# Recognition of a VOC domain-containing protein by a minibinder

The target is a bacterial VOC domain-containing protein.

Target sequence: MPALPPGTPCRHGRRHHQPPGRQAAMTSDGAWTFDHVNFSVAGEPAILKFFADVLGWQPGHRPPFPVPGAWLYQGQDALVHLVATEGDAPGLVFSHIAFRTTQDAADVLARVRASGMPHRVQSHPERAAAQIFVQLPGAVVLELEARLSGPLDGAHDAG

Starting minibinder: MISNPSMIIKAKAKSKDNIDVRVYDDLTGKELEIKEKKTIKAGEDEDYYYASADVEYENGEKEKLHVLVPKDAEDGEAVIVPPFI

Structure prediction before any mutation:
Amino acid sequence: MPALPPGTPCRHGRRHHQPPGRQAAMTSDGAWTFDHVNFSVAGEPAILKFFADVLGWQPGHRPPFPVPGAWLYQGQDALVHLVATEGDAPGLVFSHIAFRTTQDAADVLARVRASGMPHRVQSHPERAAAQIFVQLPGAVVLELEARLSGPLDGAHDAG
Amino acid sequence: MISNPSMIIKAKAKSKDNIDVRVYDDLTGKELEIKEKKTIKAGEDEDYYYASADVEYENGEKEKLHVLVPKDAEDGEAVIVPPFI
């Protein structure tokens, strides 16, 4: 499919060139979408083959984190994140699950603060996103990714 | 497991050997001083500085931090890898 100039299907049908993002934001903003599950892995060559053969999910782009790992893609979605560990036993261990919203991160963080749950916050301004990791009762951690529109730490300081 | 207190974690870097991490209690805004930091790994590629370190906070809590800082980021901006890795 490397046809350049490719026959873009809409070249002759430019009548429907509308960016639908504004209307979608007005009608469906704030929904939470599953983003990914994260596992730590030791001794994993067979596990990559399992995901590839059974699910069709292949390793793809991953930021250059200082720990080895892989992001496994279905299409454009990196649904499984693997982080290699120096653990003694081979296998996968559940780490956390992640959801994403278009809600403002300051609003999400305010609700997390009000919940009283332990959490960690980090910002990724280059992606216009913030991640909030929340410790639920027991061993479950939840990652919440929301839209970053400004600095988070300045909004809650008691000036 | 995410232990108390709840935190906002920020980092900046001028080189692979000069990565500054600051941690704030998210509920009070007060900085948690890092009492000891033991760098495990540090380096860079074309676009990022990165490091891993064992840290102990002044309250005695310990964790392993992984940091990825874009070389063109403004001060105080970073990508932090969670401590569960």
């Amino acid at each position: 499919m490397p046809a350049l100039p490719p026959g873009t299907p809409c070249r002759h049908g430019r009548r429907h060139h509308q960016p639908p993002g504004r209307q979608a934001a007005m009608t469906s903003d704030g929904a939470w979408t599953f983003d990914h599950v994260n596992f730590s892995v030791a001794g994993e060559p067979a596990i990559l083959k399992f995901f590839a053969d059974v699910l069709g999910w292949q390793p793809g782009h991953r930021p250059p984190f200082p720990v080895p790992g892989a992001w496994l893609y279905q299409g454009q979605d990196a649904l499984v994140h693997l982080v290699a560990t120096e653990g003694d036993a081979p296998g996968l261990v559940f780490s956390h699950i992640a959801f994403r919203t278009t809600q403002d991160a300051a609003d999400v963080l305010a609700r997390v603060r009000a919940s009283g749950m332990p959490h960690r916050v980090q910002s990724h301004p280059e992606r216009a996103a913030a991640q909030i990791f929340v410790q639920l009762p027991g061993a479950v951690v939840l990652e919440l990714e929301a839209r970053l529109s400004g600095p988070l730490d300045g909004a809650h300081d008691a000036g | 497991m995410i232990s108390n207190p709840s935190m906002i974690i920020k980092a900046k870097a001028k080189s692979k050997d000069n990565i500054d991490v600051r941690v704030y209690d998210d509920l009070t805004g007060k900085e948690l001083e890092i009492k000891e930091k033991k760098t495990i790994k540090a380096g860079e590629d074309e676009d990022y500085y990165y490091a891993s370190a064992d840290v102990e906070y002044e309250n005695g809590e310990k964790e392993k931090l992984h940091v990825l800082v874009p070389k063109d980021a403004e001060d105080g901006e970073a990508v932090i890898v969670p401590p569960f890795i």

All structures and binding outcomes here are computed predictions, not laboratory measurements.

## Nonpolar contacts and their neighbours

Round 1 makes the binder edits L68->Y and V81->Y. L68, on strand 5, rests against target P64 and F65, while loop residue V81 grazes target Q122. The variant ranks far below the starting design, which remains the current lead. No reliable binding pose emerges. The larger rings may crowd the interface, but neither edit can be blamed individually.

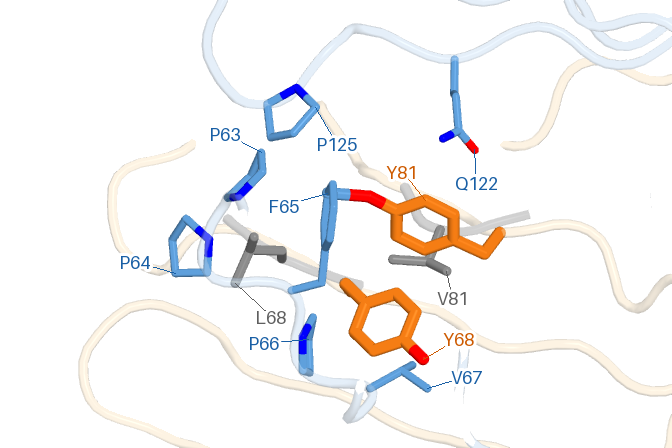
V81->Y and L68->Y near target P64, F65 and Q122, with old side chains gray, new ones orange and target residues blue. In every panel, a dashed line is a polar contact in that particular model; a bond that most other predictions lack is treated as absent in the text.

Round 2 combines M1->Q, I2->L and L27->H in the binder's loops. M1 touches target Q135 and L27 touches target R113. I2 nestles among target P118, H119, R120, F133, Q135 and V141, with a backbone hydrogen bond to Q135. The modelled interaction gets weaker, and the binder's placement becomes uncertain. The site around I2 may prefer isoleucine's branching, although either polar replacement could also be responsible.

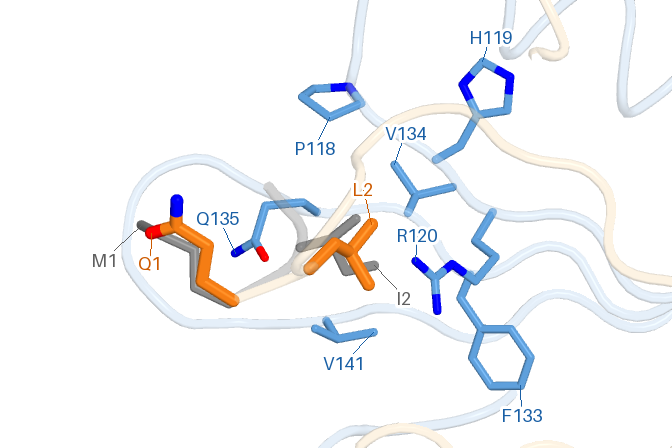
I2->L and M1->Q beside target P118, F133, Q135 and V141.

Round 3 pairs K10->R with I80->K. On binder strand 1, K10 forms a salt bridge with target D153, and loop residue I80 lies against target Q122. This design ranks lower and has no dependable pose. Arginine preserves the charge at position 10, so the new charge at 80 is the larger chemical change, but their effects cannot be separated.

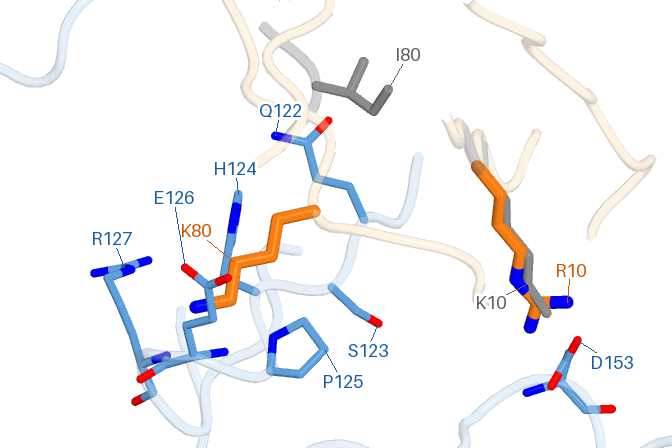
I80->K and K10->R, overlaid on the earlier design's pose, near target Q122, P125 and D153.

## Around target R113, R120 and Q135

Round 4 tests D26->E alone. From a binder loop, D26 lies against target R113 and H119, forming a salt bridge with the arginine and a hydrogen bond with the histidine. The modelled interaction becomes much weaker, with no trustworthy pose to inspect. Since the charge is unchanged, the likely cause is reach: an extra methylene could carry the carboxylate past the point where it meets both partners.

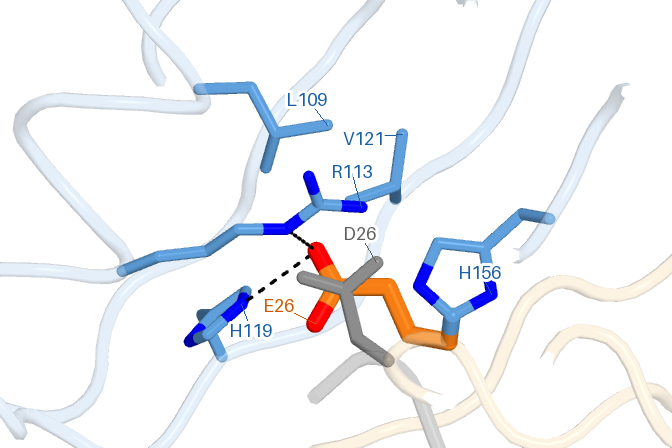
D26->E beside target R113 and H119.

In round 5, M1->L alters the binder's first residue, which leans on target Q135. The variant ranks worse and cannot be placed with confidence. Both side chains are nonpolar, so methionine's flexible, unbranched shape may be what suits this spot.

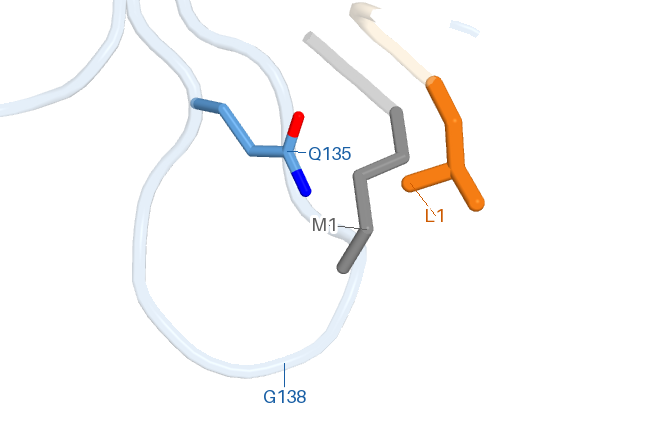
M1->L near target Q135 and G138.

Round 6 applies D26->Q to the aspartate that links target R113 and H119. The design ranks far lower, and its pose is unresolved. Glutamine can still form hydrogen bonds, but it is longer and neutral, so it probably sacrifices the fit along with the salt bridge.

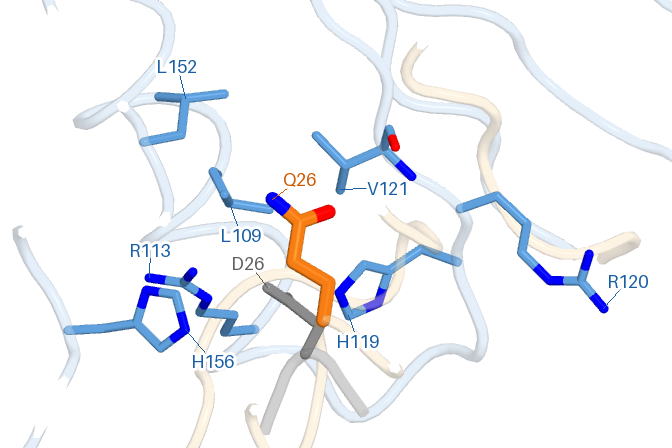
D26->Q, superposed on the earlier design's pose, with target R113 and H119.

Round 7 brings together D26->Y, A78->H and I85->F. Binder D26 engages target R113 and H119, A78 brushes target S123, and the terminal I85 sits against target V67. The modelled interaction weakens sharply, leaving no credible pose. A bulky, uncharged ring at 26 could account for this, given the earlier single edits there, though the other changes may contribute.

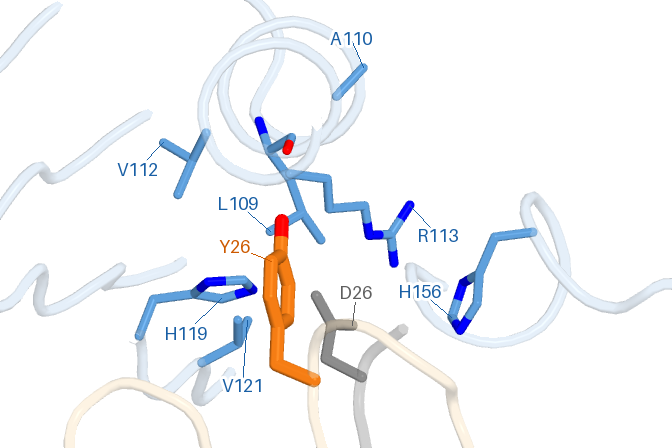
D26->Y, laid onto the earlier design's pose, among target L109, R113 and H119.

Round 8 makes the edit E63->S on binder strand 5, where the glutamate forms a salt bridge with target R120. The result ranks far worse, and no convincing complex is predicted. Serine is short and uncharged, which suggests that the lost ion pair helps hold the binder in place.

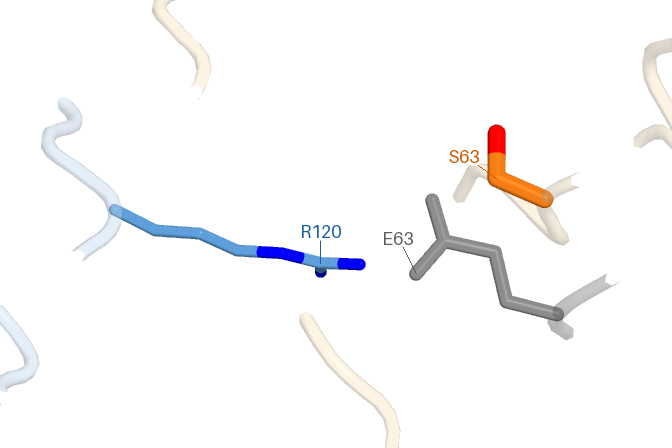
E63->S opposite target R120.

Round 9 combines D26->E with V67->K and P70->E on binder strand 5. D26 pairs with target R113 and H119, while the binder's V67 and P70 only skim target P66 and E126, respectively. This variant ranks far below the current lead, without a reliable pose. D26->E is already costly alone, and the added charges do not rescue it.

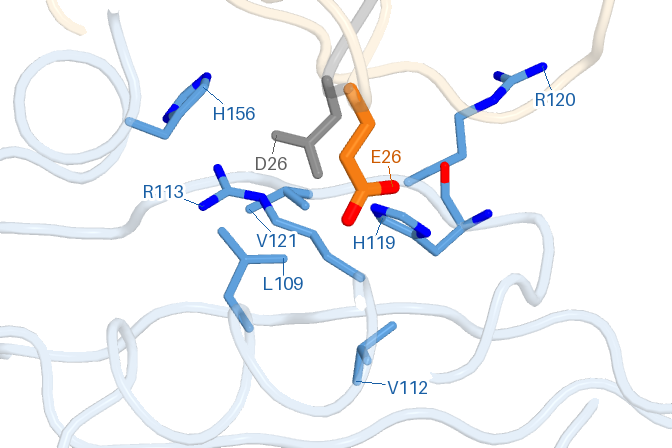
D26->E, overlaid on the earlier design's pose, near target R113, H119 and V121.

## The binder's tail and target Q122 to P125

Round 10 edits the binder's loops with L27->N, K30->E and A78->N. L27 rests on target R113, K30 has no persistent partner, and A78 lightly touches target S123. The design ranks higher and becomes the current lead, carrying all three edits forward.

N78 now makes a backbone hydrogen bond to target S123, E30 grazes target H156, and N27 has no steady contact. Elsewhere, binder D45 and I80 lose their packing against target P64 and Q122, respectively. The new hydrogen bond may help secure the tail, but no edit is tested alone.

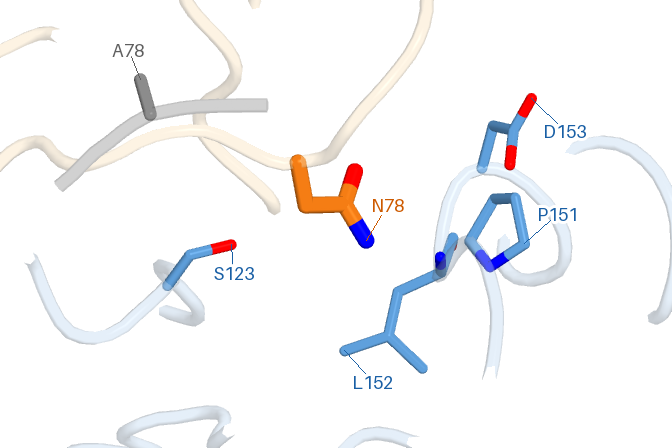
A78->N near target S123 and D153, with the old binder laid onto the new pose.

Round 11 tries P82->G in the binder's tail, where the proline now only brushes target Q122. The modelled interaction gets stronger, and the edit joins the current lead. G82 has no lasting target contact, but binder I85 gains packing against target V67. The benefit is probably indirect: exchanging rigid proline for flexible glycine may let the end of the tail settle.

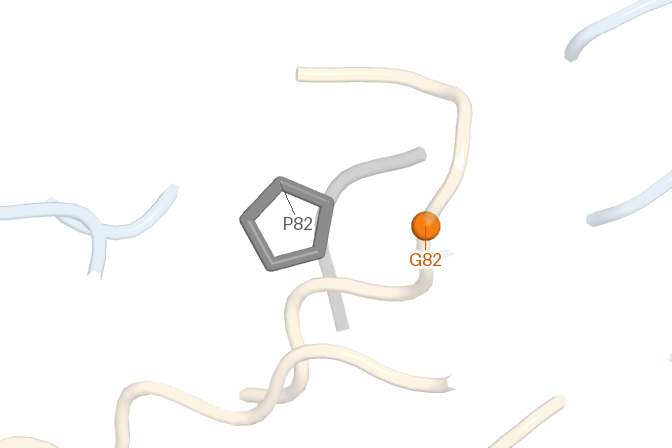
P82->G, with the old binder laid onto the new pose and no target residue close enough to draw.

Round 12 makes the edits P70->A and V79->R. Binder P70 just reaches target P125, and V79 shares a backbone-to-backbone hydrogen bond with target S123. The pair ranks better, and both edits pass into the current lead.

R79 keeps that bond and adds further backbone hydrogen bonding to target S123, while A70 makes no steady contact. Binder I80 also pairs with the S123 backbone, and M1 gains contact with target Q135. Closer backbone pairing is a plausible explanation, and either edit could promote it.

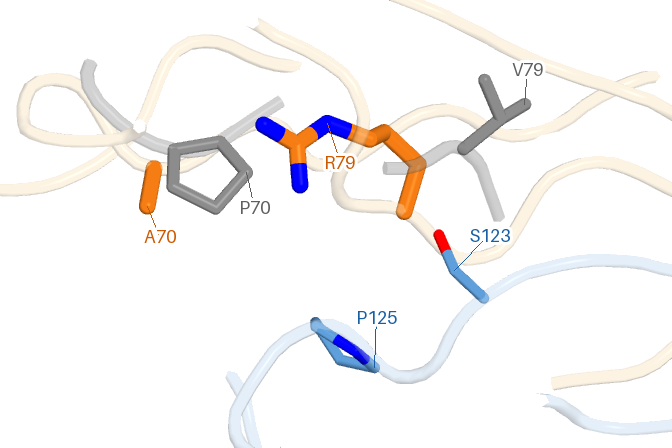
V79->R and P70->A beside target S123 and P125.

## The binder's termini and strands

Round 13 couples K10->Y with I85->S. In the current lead, K10 has no stable target contact, whereas I85 lies against target F65 and V67 and makes a backbone hydrogen bond to target N38. The variant ranks much lower.

Y10 gains packing and hydrogen bonding with target D153, but S85 loses hold of the target. Binder R79 and I80 also give up some hydrogen bonding to target S123. Losing the nonpolar anchor at 85 probably loosens the tail, outweighing new packing by binder I8, H66 and V81, although Y10 may share the blame.

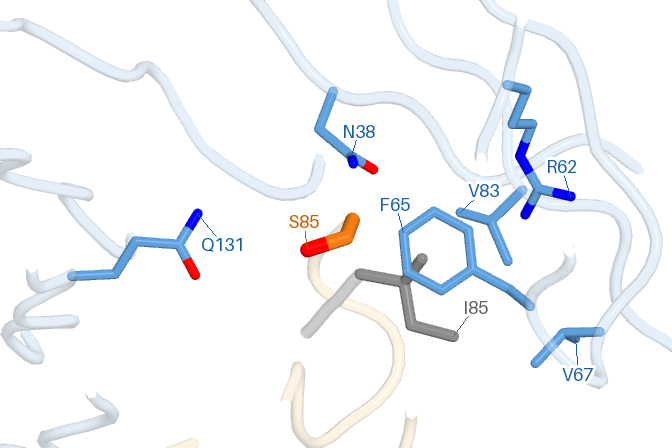
I85->S near target N38, F65 and V67.

Round 14 joins I2->D to L68->Y. Binder I2 occupies the site that includes target P118, F133 and V141, and L68 touches target P63, P64, F65 and P125. The modelled interaction gets far weaker.

D2 retains no steady contact, and binder M1, S3 and P5 lose contacts too. Y68 keeps only target P64 and F65. A carboxylate is costly to bury among nonpolar groups, which could explain the release of the N-terminus. The tyrosine may also hurt, as it appears in round 1 as well.

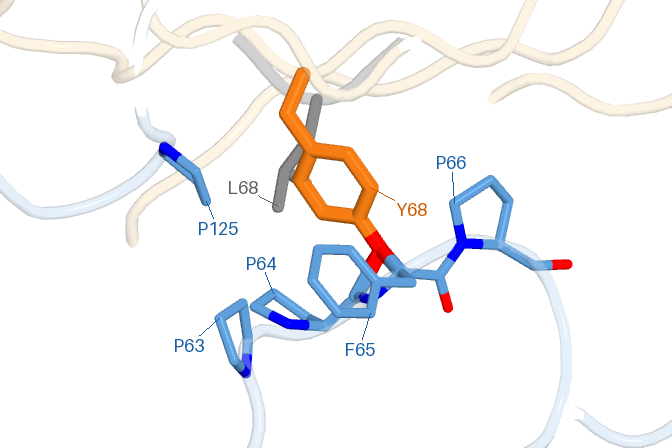
L68->Y against target P63, P64, F65 and P125.

## Loop side chains facing target S123, F133 and H156

Round 15 applies R79->L to the binder residue that makes backbone hydrogen bonds with target S123. The design ranks worse than the current lead. L79 rests on target P125 in place of those bonds, and binder I80 loses contact with target F65 and P125. Leucine may draw the tail into a different arrangement, for which new packing by binder H66 and V81 does not compensate.

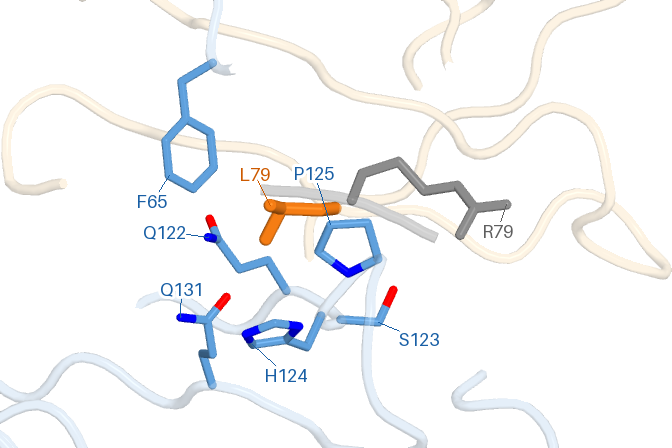
R79->L beside target F65, S123 and P125.

Round 16 tests F84->Y in the binder's tail. F84 lies against target H96, F133 and V141, with a backbone hydrogen bond to target Q122. The ranking is essentially unchanged, and the edit is not kept. Y84 preserves these contacts, while binder D45 picks up target P64. The shared aromatic ring seems to do the work, with the hydroxyl adding little.

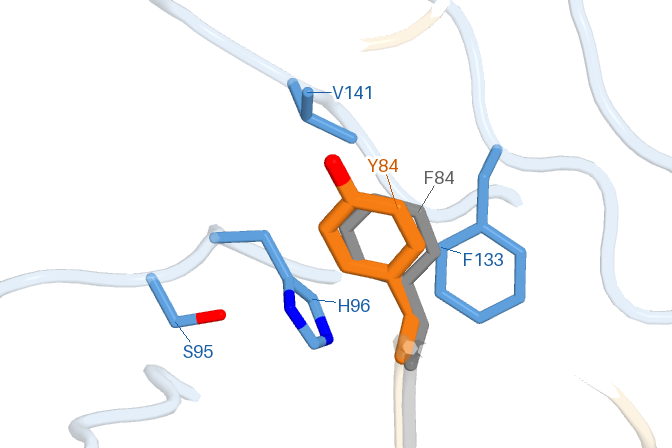
F84->Y among target H96, F133 and V141.

Round 17 introduces G29->Q in a binder loop, where the glycine scarcely reaches target H156. The variant ranks about level with the current lead, which stays in place. Q29 contacts target D153 and G154 and hydrogen-bonds to the G154 backbone. Binder D45 gains packing with target P64, and Y48 a hydrogen bond to the backbone of target P125. The contacts do not explain why these additions bring no gain.

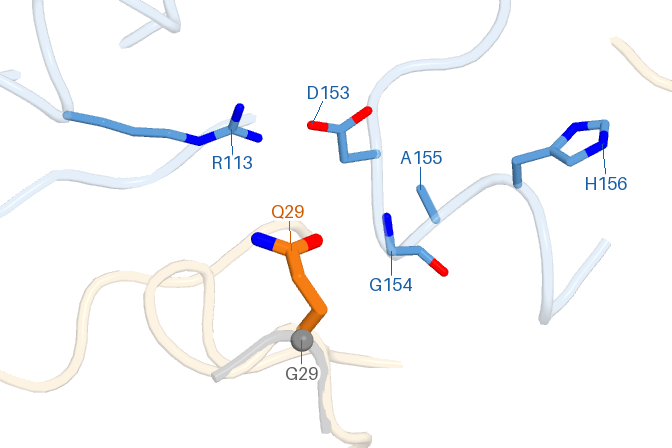
G29->Q near target D153, G154 and H156.

## The interface as a whole

The best design comes from round 12 and ranks far above the start, with a confidently predicted interface. It carries L27->N, K30->E, P70->A, A78->N, V79->R and P82->G.

Final minibinder: MISNPSMIIKAKAKSKDNIDVRVYDDNTGEELEIKEKKTIKAGEDEDYYYASADVEYENGEKEKLHVLVAKDAEDGENRIVGPFI

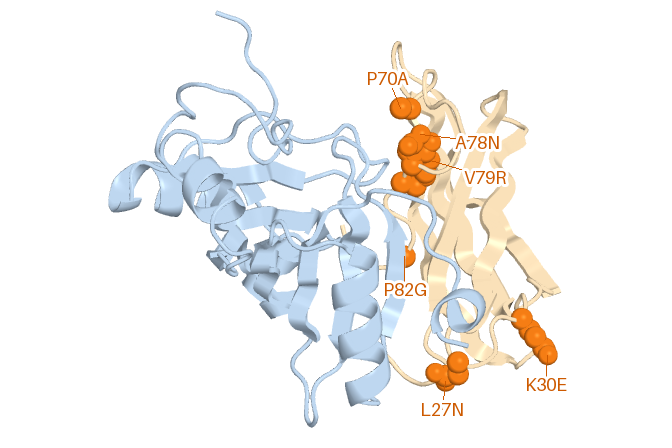
The whole final complex, with the target pale blue, the binder pale orange and side chains that differ from the start as orange spheres.

The predictions favor a binder that pairs its backbone with the target's: M7 and I9 along target H119 and V121, and R79 and I80 at target S123. They also favor acidic side chains facing the target's arginines, with glutamate at 63 for R120 and a short aspartate at 26 for R113 and neighbouring H119.

Nonpolar anchors complete the modelled interface: isoleucine at 2 by target F133 and V141, leucine at 68 on target P63 to F65, phenylalanine or tyrosine at 84 by target H96, and isoleucine at 85 on target F65 and V67. The evidence for 2, 68 and 85 comes only from combined edits. In the tail, the predictions prefer glycine to proline at 82 and arginine to leucine at 79, and at position 1 they prefer methionine to leucine.

They disfavor lengthening the side chain at 26, removing the acid at 63, and combinations that put polar residues at 2 or 85 or tyrosine at 68. Extra contacts around target D153 bring no evident predicted benefit in the designs tried.